Side-chain preferences of a minibinder against a bacterial acetyltransferase

A proline at the start of a helix marks the binding site on the target, a bacterial acetyltransferase. The second and third helices of a 76-residue minibinder gather around its ring. All structures and outcomes described here are computed predictions, and none comes from an experiment.

Target sequence: MKLLTKNEKITIDRFENMETAEREIGIDRIVDFLHTHLEEYGDDRKAIWRSIEYAFSNEAGKGGFVLIARHGERILGASVVNDTGMKEYIPEHILVYIAVDREARGIGIGKKLIKQIKRTCNGDIALHVEENNPARFLYKKMGFKTKYAEMRFAQD

Starting binder: MTKEEFIEKAKKFYEEDMPSSQVQVALDVFDDMTLEEILELLQLFLKFAIENGEPEEMIEGAKKLIAEIEELIANQ

In silico complex, binder last:
């Protein structure tokens, strides 16, 4: 991929169902992109696919959307947002994945995706990020703040 | 050297030498950060460079950037 400038024609498409995302992009392409560009901070392909399936669910209390930033046929960034079915005590939305092509540098794809997520969501947005993940600085500057320590009990 | 000149220098150094997706995402917000926030991020990048066994020249360049921003902070 050659370097892009900020004035290149970049679109951000929103998908809320499986059929349109498959037709226009391809679900396997989205999963592969996320798996590749989340690097050590991601999940396996099956987990990523499950998050997309959840985003596209019509079941009560489920839902969300997928954003694809692209230049022509080339995916430059992707994000998955899941609805929690909750509010007030738990944020309405979880930003599950956001990834940017490592070669799409200097054009602010991450900022563009988060801005679009904020516009699309109705309510609060939460995310989890590793302390050693540099992307936490993007989230902080985009207005995310630490509220709770997260603790997990792993079921074997 | 001005904050803006330092930011441009540091961005260029890391865009060329650590093209990780997560690093590039963080560099997008350097312009919005205080010198102290940038120092924290540069210290994180140095830690990664050492842990990953990056070339000594890259590690020395990263250390030099940290020394430079520490001086800018001290002169505020």
């Amino acid at each position: 991929m050659k370097l892009l400038t900020k004035n290149e024609k970049i679109t951000i498409d929103r998908f809320e169902n499986m059929e349109t995302a498959e037709r226009e992009i391809g679900i396997d392409r989205i999963v592969d992109f996320l798996h590749t560009h989340l690097e050590e901070y991601g999940d396996d392909r099956k987990a990523i696919w499950r998050s997309i399936e959840y985003a596209f669910s019509n079941e009560a209390g489920k839902g969300g959307f997928v954003l694809i930033a692209r230049h022509g046929e080339r995916i430059l960034g992707a994000s998955v947002v899941n609805d929690t079915g909750m509010k007030e005590y738990i944020p309405e939305h979880i930003l599950v994945y956001i990834a940017v092509d490592r070669e799409a540098r200097g054009i602010g794809i991450g900022k563009k995706l988060i801005k679009q997520i904020k516009r699309t969501c109705n309510g609060d947005i939460a995310l989890h990020v590793e302390e050693n993940n540099p992307a936490r600085f993007l989230y902080k500057k985009m207005g995310f703040k630490t509220k709770y320590a997260e603790m997990r009990f792993a079921q074997d | 050297m001005t904050k803006e000149e330092f930011i441009e220098k540091a961005k260029k150094f890391y865009e060329e030498d650590m093209p990780s997706s997560q690093v590039q995402v963080a560099l997008d917000v350097f312009d919005d950060m205080t010198l102290e926030e940038i120092l924290e991020l540069l210290q994180l990048f140095l830690k990664f460079a050492i842990e990953n066994g990056e070339p000594e020249e890259m590690i020395e360049g990263a250390k030099k950037l940290i020394a430079e921003i520490e001086e800018l902070i001290a002169n505020q």

Each variant is compared with the baseline, the best design so far.

Mutating valine 29 to asparagine, in the binder's second helix, is predicted to weaken binding. The valine lies against the target's Lys111, Leu138 and Lys141, whose hydrocarbon portions probably suit a polar amide poorly. The variant cannot be placed reliably on the target.

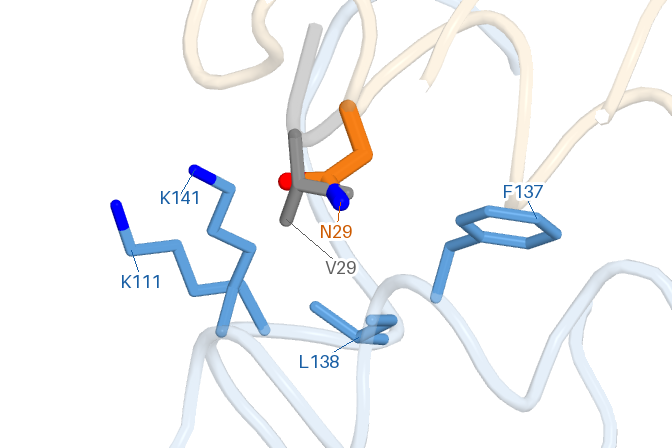
Valine 29 to asparagine, with the old side chain in gray, the new in orange, and target Lys111, Leu138 and Lys141 in blue. Here and below, any dashes link polar atoms that lie close in one sampled model; some don't hold up in repeat predictions, and the text doesn't count them.

Alanine 26 to tyrosine, in the same helix, also weakens predicted binding. The alanine's methyl group touches the target's Pro134, where a large ring may not fit, although no dependable model of the variant is available to show this.

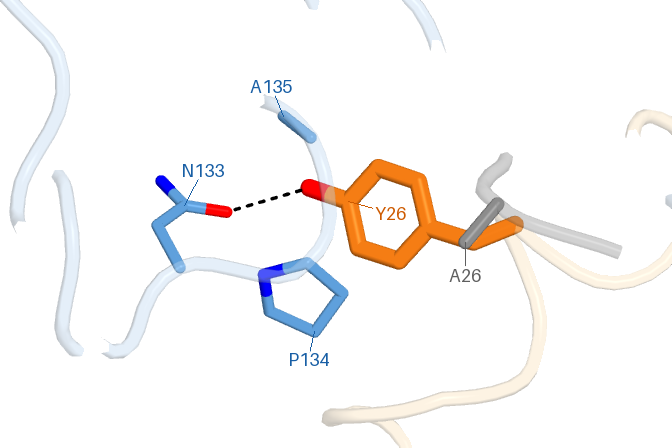
Alanine 26 to tyrosine, beside target Asn133, Pro134 and Ala135.

In the third helix, glutamate 40 to arginine and leucine 41 to methionine are together predicted to weaken binding. Both original residues contact target Phe137, and the glutamate forms a salt bridge with target Arg136. Charge repulsion is plausible, but the new arrangement is uncertain and either mutation could be responsible.

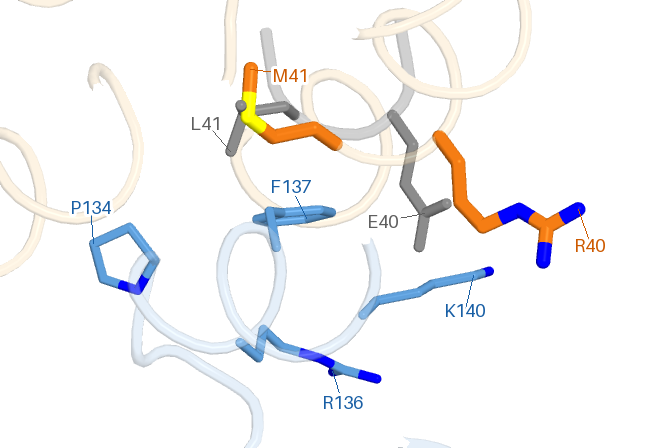
Glutamate 40 to arginine and leucine 41 to methionine, near target Arg136 and Phe137.

Valine 25 to leucine, in the second helix, is predicted to strengthen binding greatly and becomes the baseline. Both side chains meet target Val100, Ala135 and Leu138, so the longer leucine probably fills the same hydrophobic hollow more completely. The binder's Ser21 also gains hydrogen bonds to the target's His37 and Arg102 backbone.

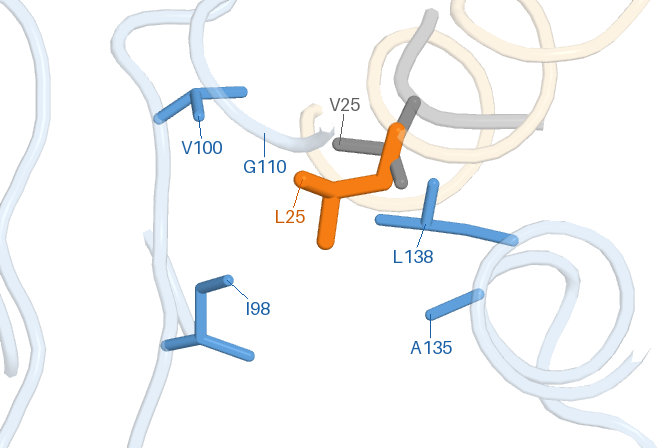
Valine 25 to leucine, among target Val100, Ala135 and Leu138.

Combining aspartate 28 to glutamate with valine 29 to alanine strengthens predicted binding, and both are kept. The aspartate hydrogen-bonds to the target backbone at Gly110 and Lys111, and the longer glutamate also reaches Ile109. These residues begin a helix, whose exposed amide groups suit a carboxylate. Alanine retains the contacts with target Leu138 and Lys141, and its share of the gain is unknown.

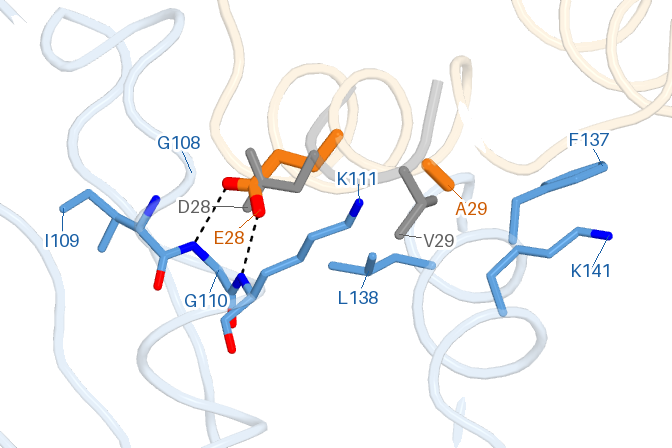
Aspartate 28 to glutamate and valine 29 to alanine, with target Gly108 to Lys111, Leu138 and Lys141.

Predicted binding weakens sharply with leucine 25 to glycine and glutamate 28 to aspartate. No reliable complex emerges. Glycine presumably leaves the hydrophobic hollow empty and loosens the binder's helix, while aspartate shortens the reach to the target backbone.

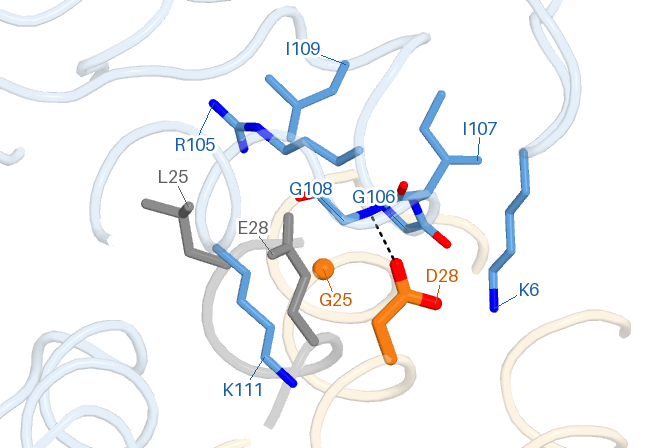
Leucine 25 to glycine and glutamate 28 to aspartate, with target Arg105, Gly108, Ile109 and Lys111.

Leucine 25 to tyrosine is expected to weaken binding greatly. The space that leucine occupies among target Val100, Ala135 and Leu138 may be too small or too nonpolar for a phenol, though the tyrosine's position is unresolved.

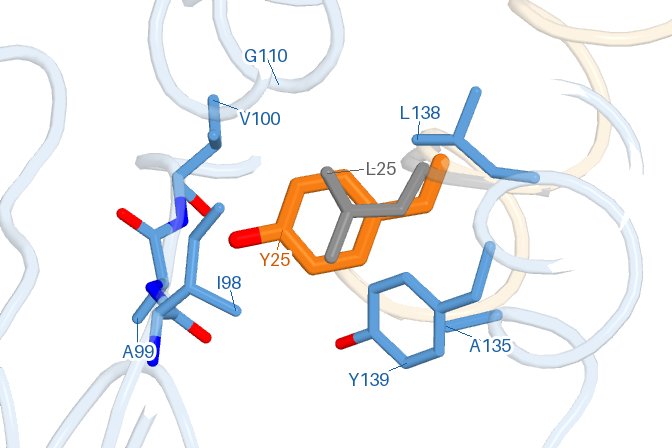
Leucine 25 to tyrosine, with target Val100, Ala135 and Leu138.

Glutamate 15 to lysine, in the first helix, paired with alanine 29 to serine, gives much weaker predicted binding. Lysine keeps the backbone hydrogen bond to target Arg105, and serine still touches target Leu138 and Lys141, so the contacts do not explain the loss. A positive charge beside arginine or a hydroxyl against leucine could be costly.

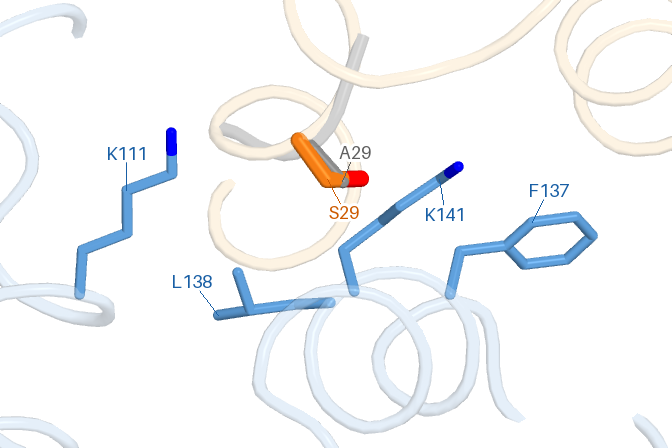
Alanine 29 to serine, near target Leu138 and Lys141.

A large predicted weakening follows from glutamate 28 to arginine, which leaves the binder's placement in doubt. Arginine cannot accept the hydrogen bonds that glutamate receives from the target backbone at Ile109 to Lys111, and the positive end of that helix probably repels it.

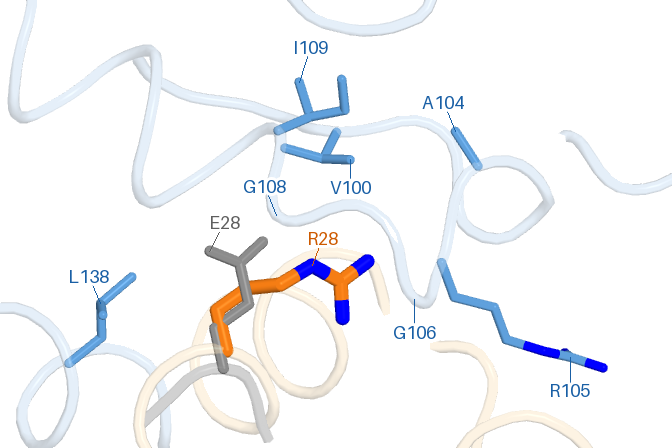
Glutamate 28 to arginine, with target Arg105, Gly108 and Ile109.

Glutamate 16 to aspartate, in the first helix, and glutamine 24 to leucine, in the second, are jointly predicted to strengthen binding and enter the baseline. Aspartate forms a salt bridge with target Arg105, which the glutamate only grazed. Leucine gives up hydrogen bonds to the target backbone at Asp101 and Arg105, but keeps contact with Val100 and Arg105 and adds Arg102, plausibly along the arginines' hydrocarbon stems. Neither mutation is tested alone.

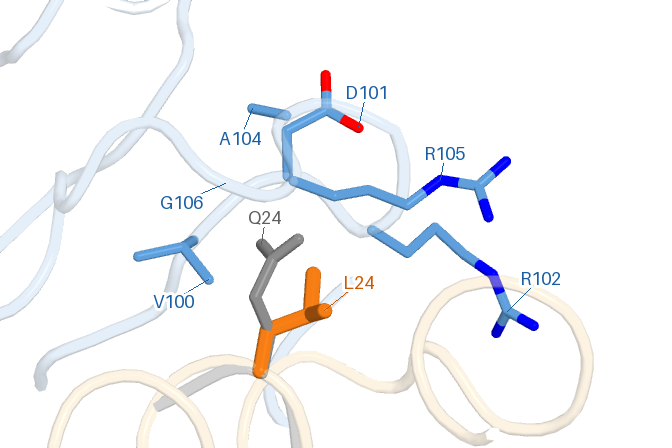
Glutamine 24 to leucine, beside target Val100, Arg102 and Arg105.

With aspartate 16 to lysine and, in the third helix, glutamate 37 to tryptophan, modelled binding is far weaker. Salt bridges to target Arg105 and Lys141 disappear, and the tryptophan rests against target Lys140 instead. Contacts shift elsewhere too, but removing acids that face basic residues is a likely cause.

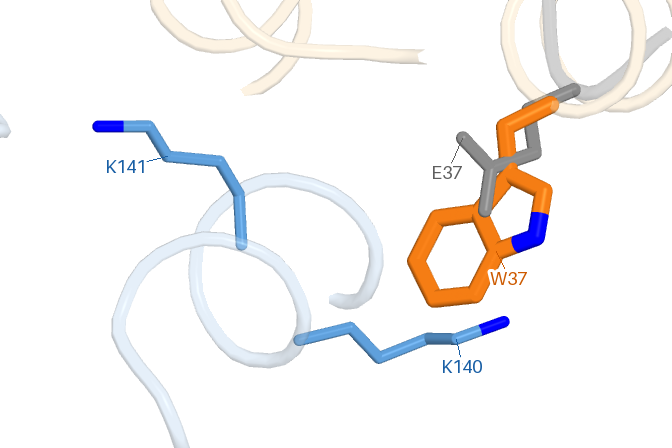
Glutamate 37 to tryptophan, near target Lys140 and Lys141.

Glutamate 28 to asparagine is predicted to weaken binding severely. The shorter, neutral side chain still hydrogen-bonds to the target backbone at Gly110 and Lys111 but misses Ile109, suggesting that length and charge matter here. The binder's Glu40 also loses its salt bridge with target Arg136.

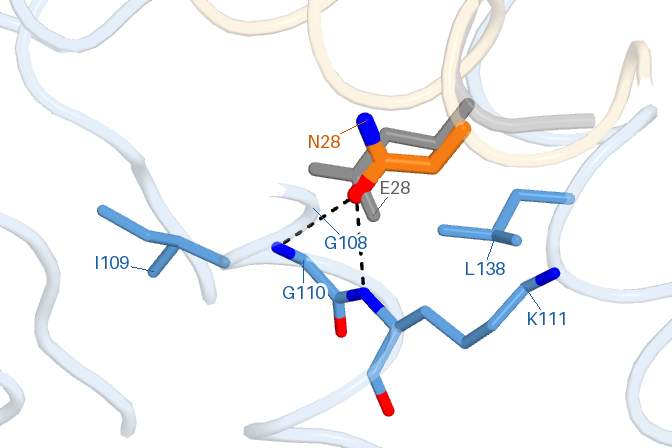
Glutamate 28 to asparagine, with target Gly108 to Lys111 and Leu138.

Glutamate 28 to valine, together with phenylalanine 48 to leucine in the third helix, weakens computed binding. Valine touches target Lys111 and Leu138 but makes none of the glutamate's hydrogen bonds. Leucine stays against target Pro134 and loses the phenylalanine's contact with Asn132.

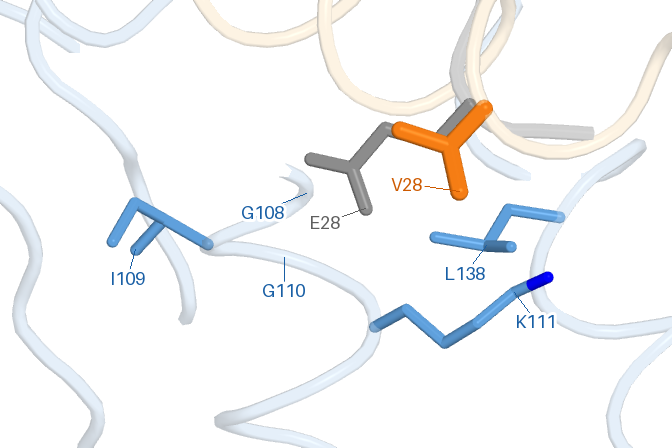
Glutamate 28 to valine, with target Gly108 to Lys111 and Leu138.

Changing glutamine 22 to leucine, early in the second helix, is predicted to weaken binding greatly. Contacts with target Tyr41 and Pro134 survive, but the hydrogen bond to target Asn133 is lost, which suggests that this spot needs a polar partner.

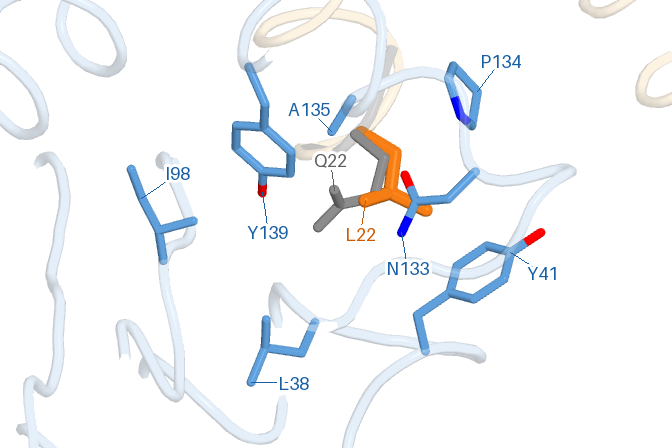
Glutamine 22 to leucine, among target Tyr41, Asn133 and Pro134.

On its own, phenylalanine 48 to leucine is predicted to strengthen binding, and it is carried forward. Leucine again keeps only target Pro134, while the binder's Gln22 gains a hydrogen bond to the target's Ile98 backbone and a contact with Ala135. The smaller side chain may let the binder settle closer. The earlier paired loss therefore points to valine at position 28.

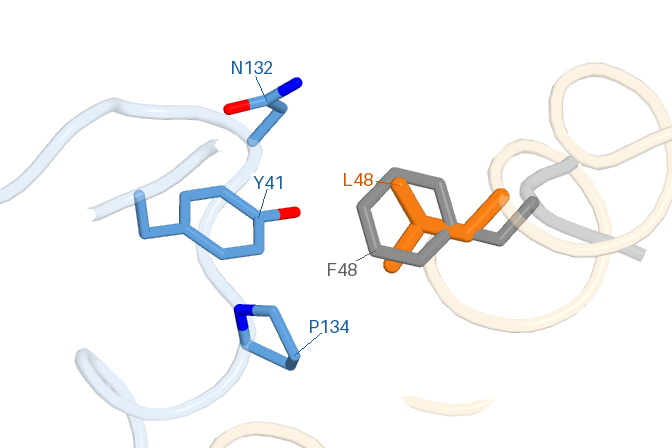
Phenylalanine 48 to leucine, near target Tyr41, Asn132 and Pro134.

Methionine 33 to tyrosine, in the loop after the second helix, weakens predicted binding. Tyrosine keeps the contacts with target Phe137 and Lys141 and adds a hydrogen bond to the Leu138 backbone. However, the binder's Ala29 loses touch with that leucine, perhaps because the rigid ring pushes them apart.

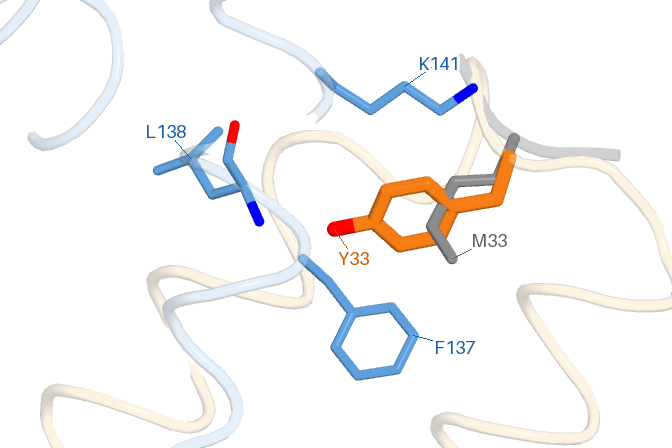
Methionine 33 to tyrosine, beside target Phe137, Leu138 and Lys141.

Glutamate 15 to proline with aspartate 16 to histidine is expected to weaken binding greatly. Proline still touches target Arg105 but loses the backbone hydrogen bond and may distort the first helix. Histidine makes no lasting contact, although the aspartate itself only brushes Arg105 in this comparison, so its earlier salt bridge is uncertain.

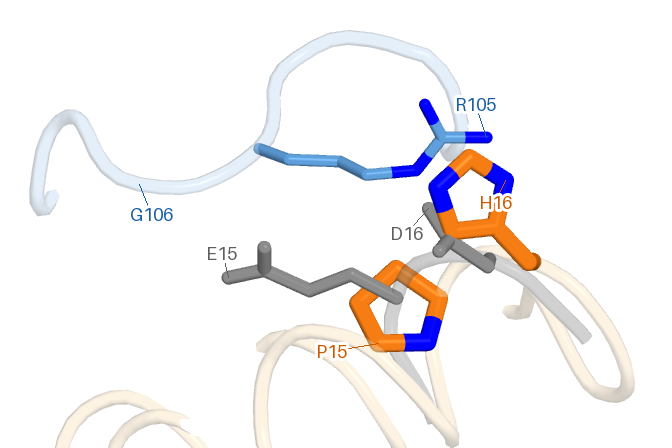
Glutamate 15 to proline and aspartate 16 to histidine, near target Arg105 and Gly106.

The best design differs from the start by Asp16, Leu24, Leu25, Glu28, Ala29 and Leu48. Its interface is modelled with confidence, and it is predicted to bind far more strongly.

Final binder: MTKEEFIEKAKKFYEDDMPSSQVLLALEAFDDMTLEEILELLQLFLKLAIENGEPEEMIEGAKKLIAEIEELIANQ

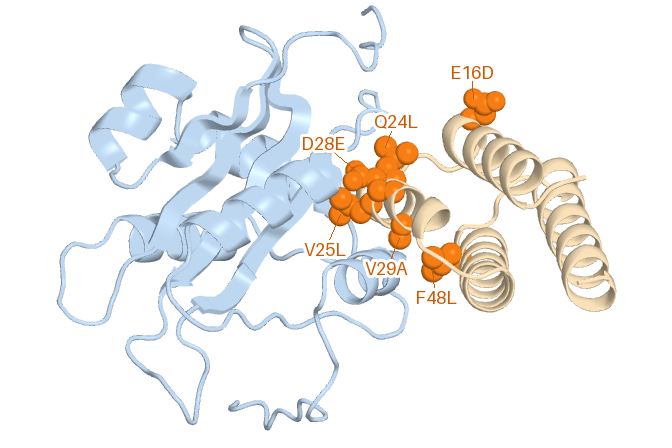
The final complex, with the target in pale blue, the binder in pale orange, and side chains that differ from the start as orange spheres.

The predictions favor a binder whose second helix carries the interface. It needs a medium-sized aliphatic residue such as Leu25 for the hollow at target Val100, Ala135 and Leu138, a long acid such as Glu28 for the target backbone at Ile109 to Lys111, and a polar Gln22 for target Asn133. Around target Pro134, the binder does better with Ala26 and Leu48 than with aromatic rings. Its Leu24, Ala29 and acids at positions 15, 16, 37 and 40 also appear suitable, though the evidence comes only from paired mutations. The predictions argue against tyrosine at 25 or 33, any loss of the carboxylate at 28 and polar residues at 29, and, less certainly, against glycine at 25, proline at 15 and positive charges facing the target's arginines.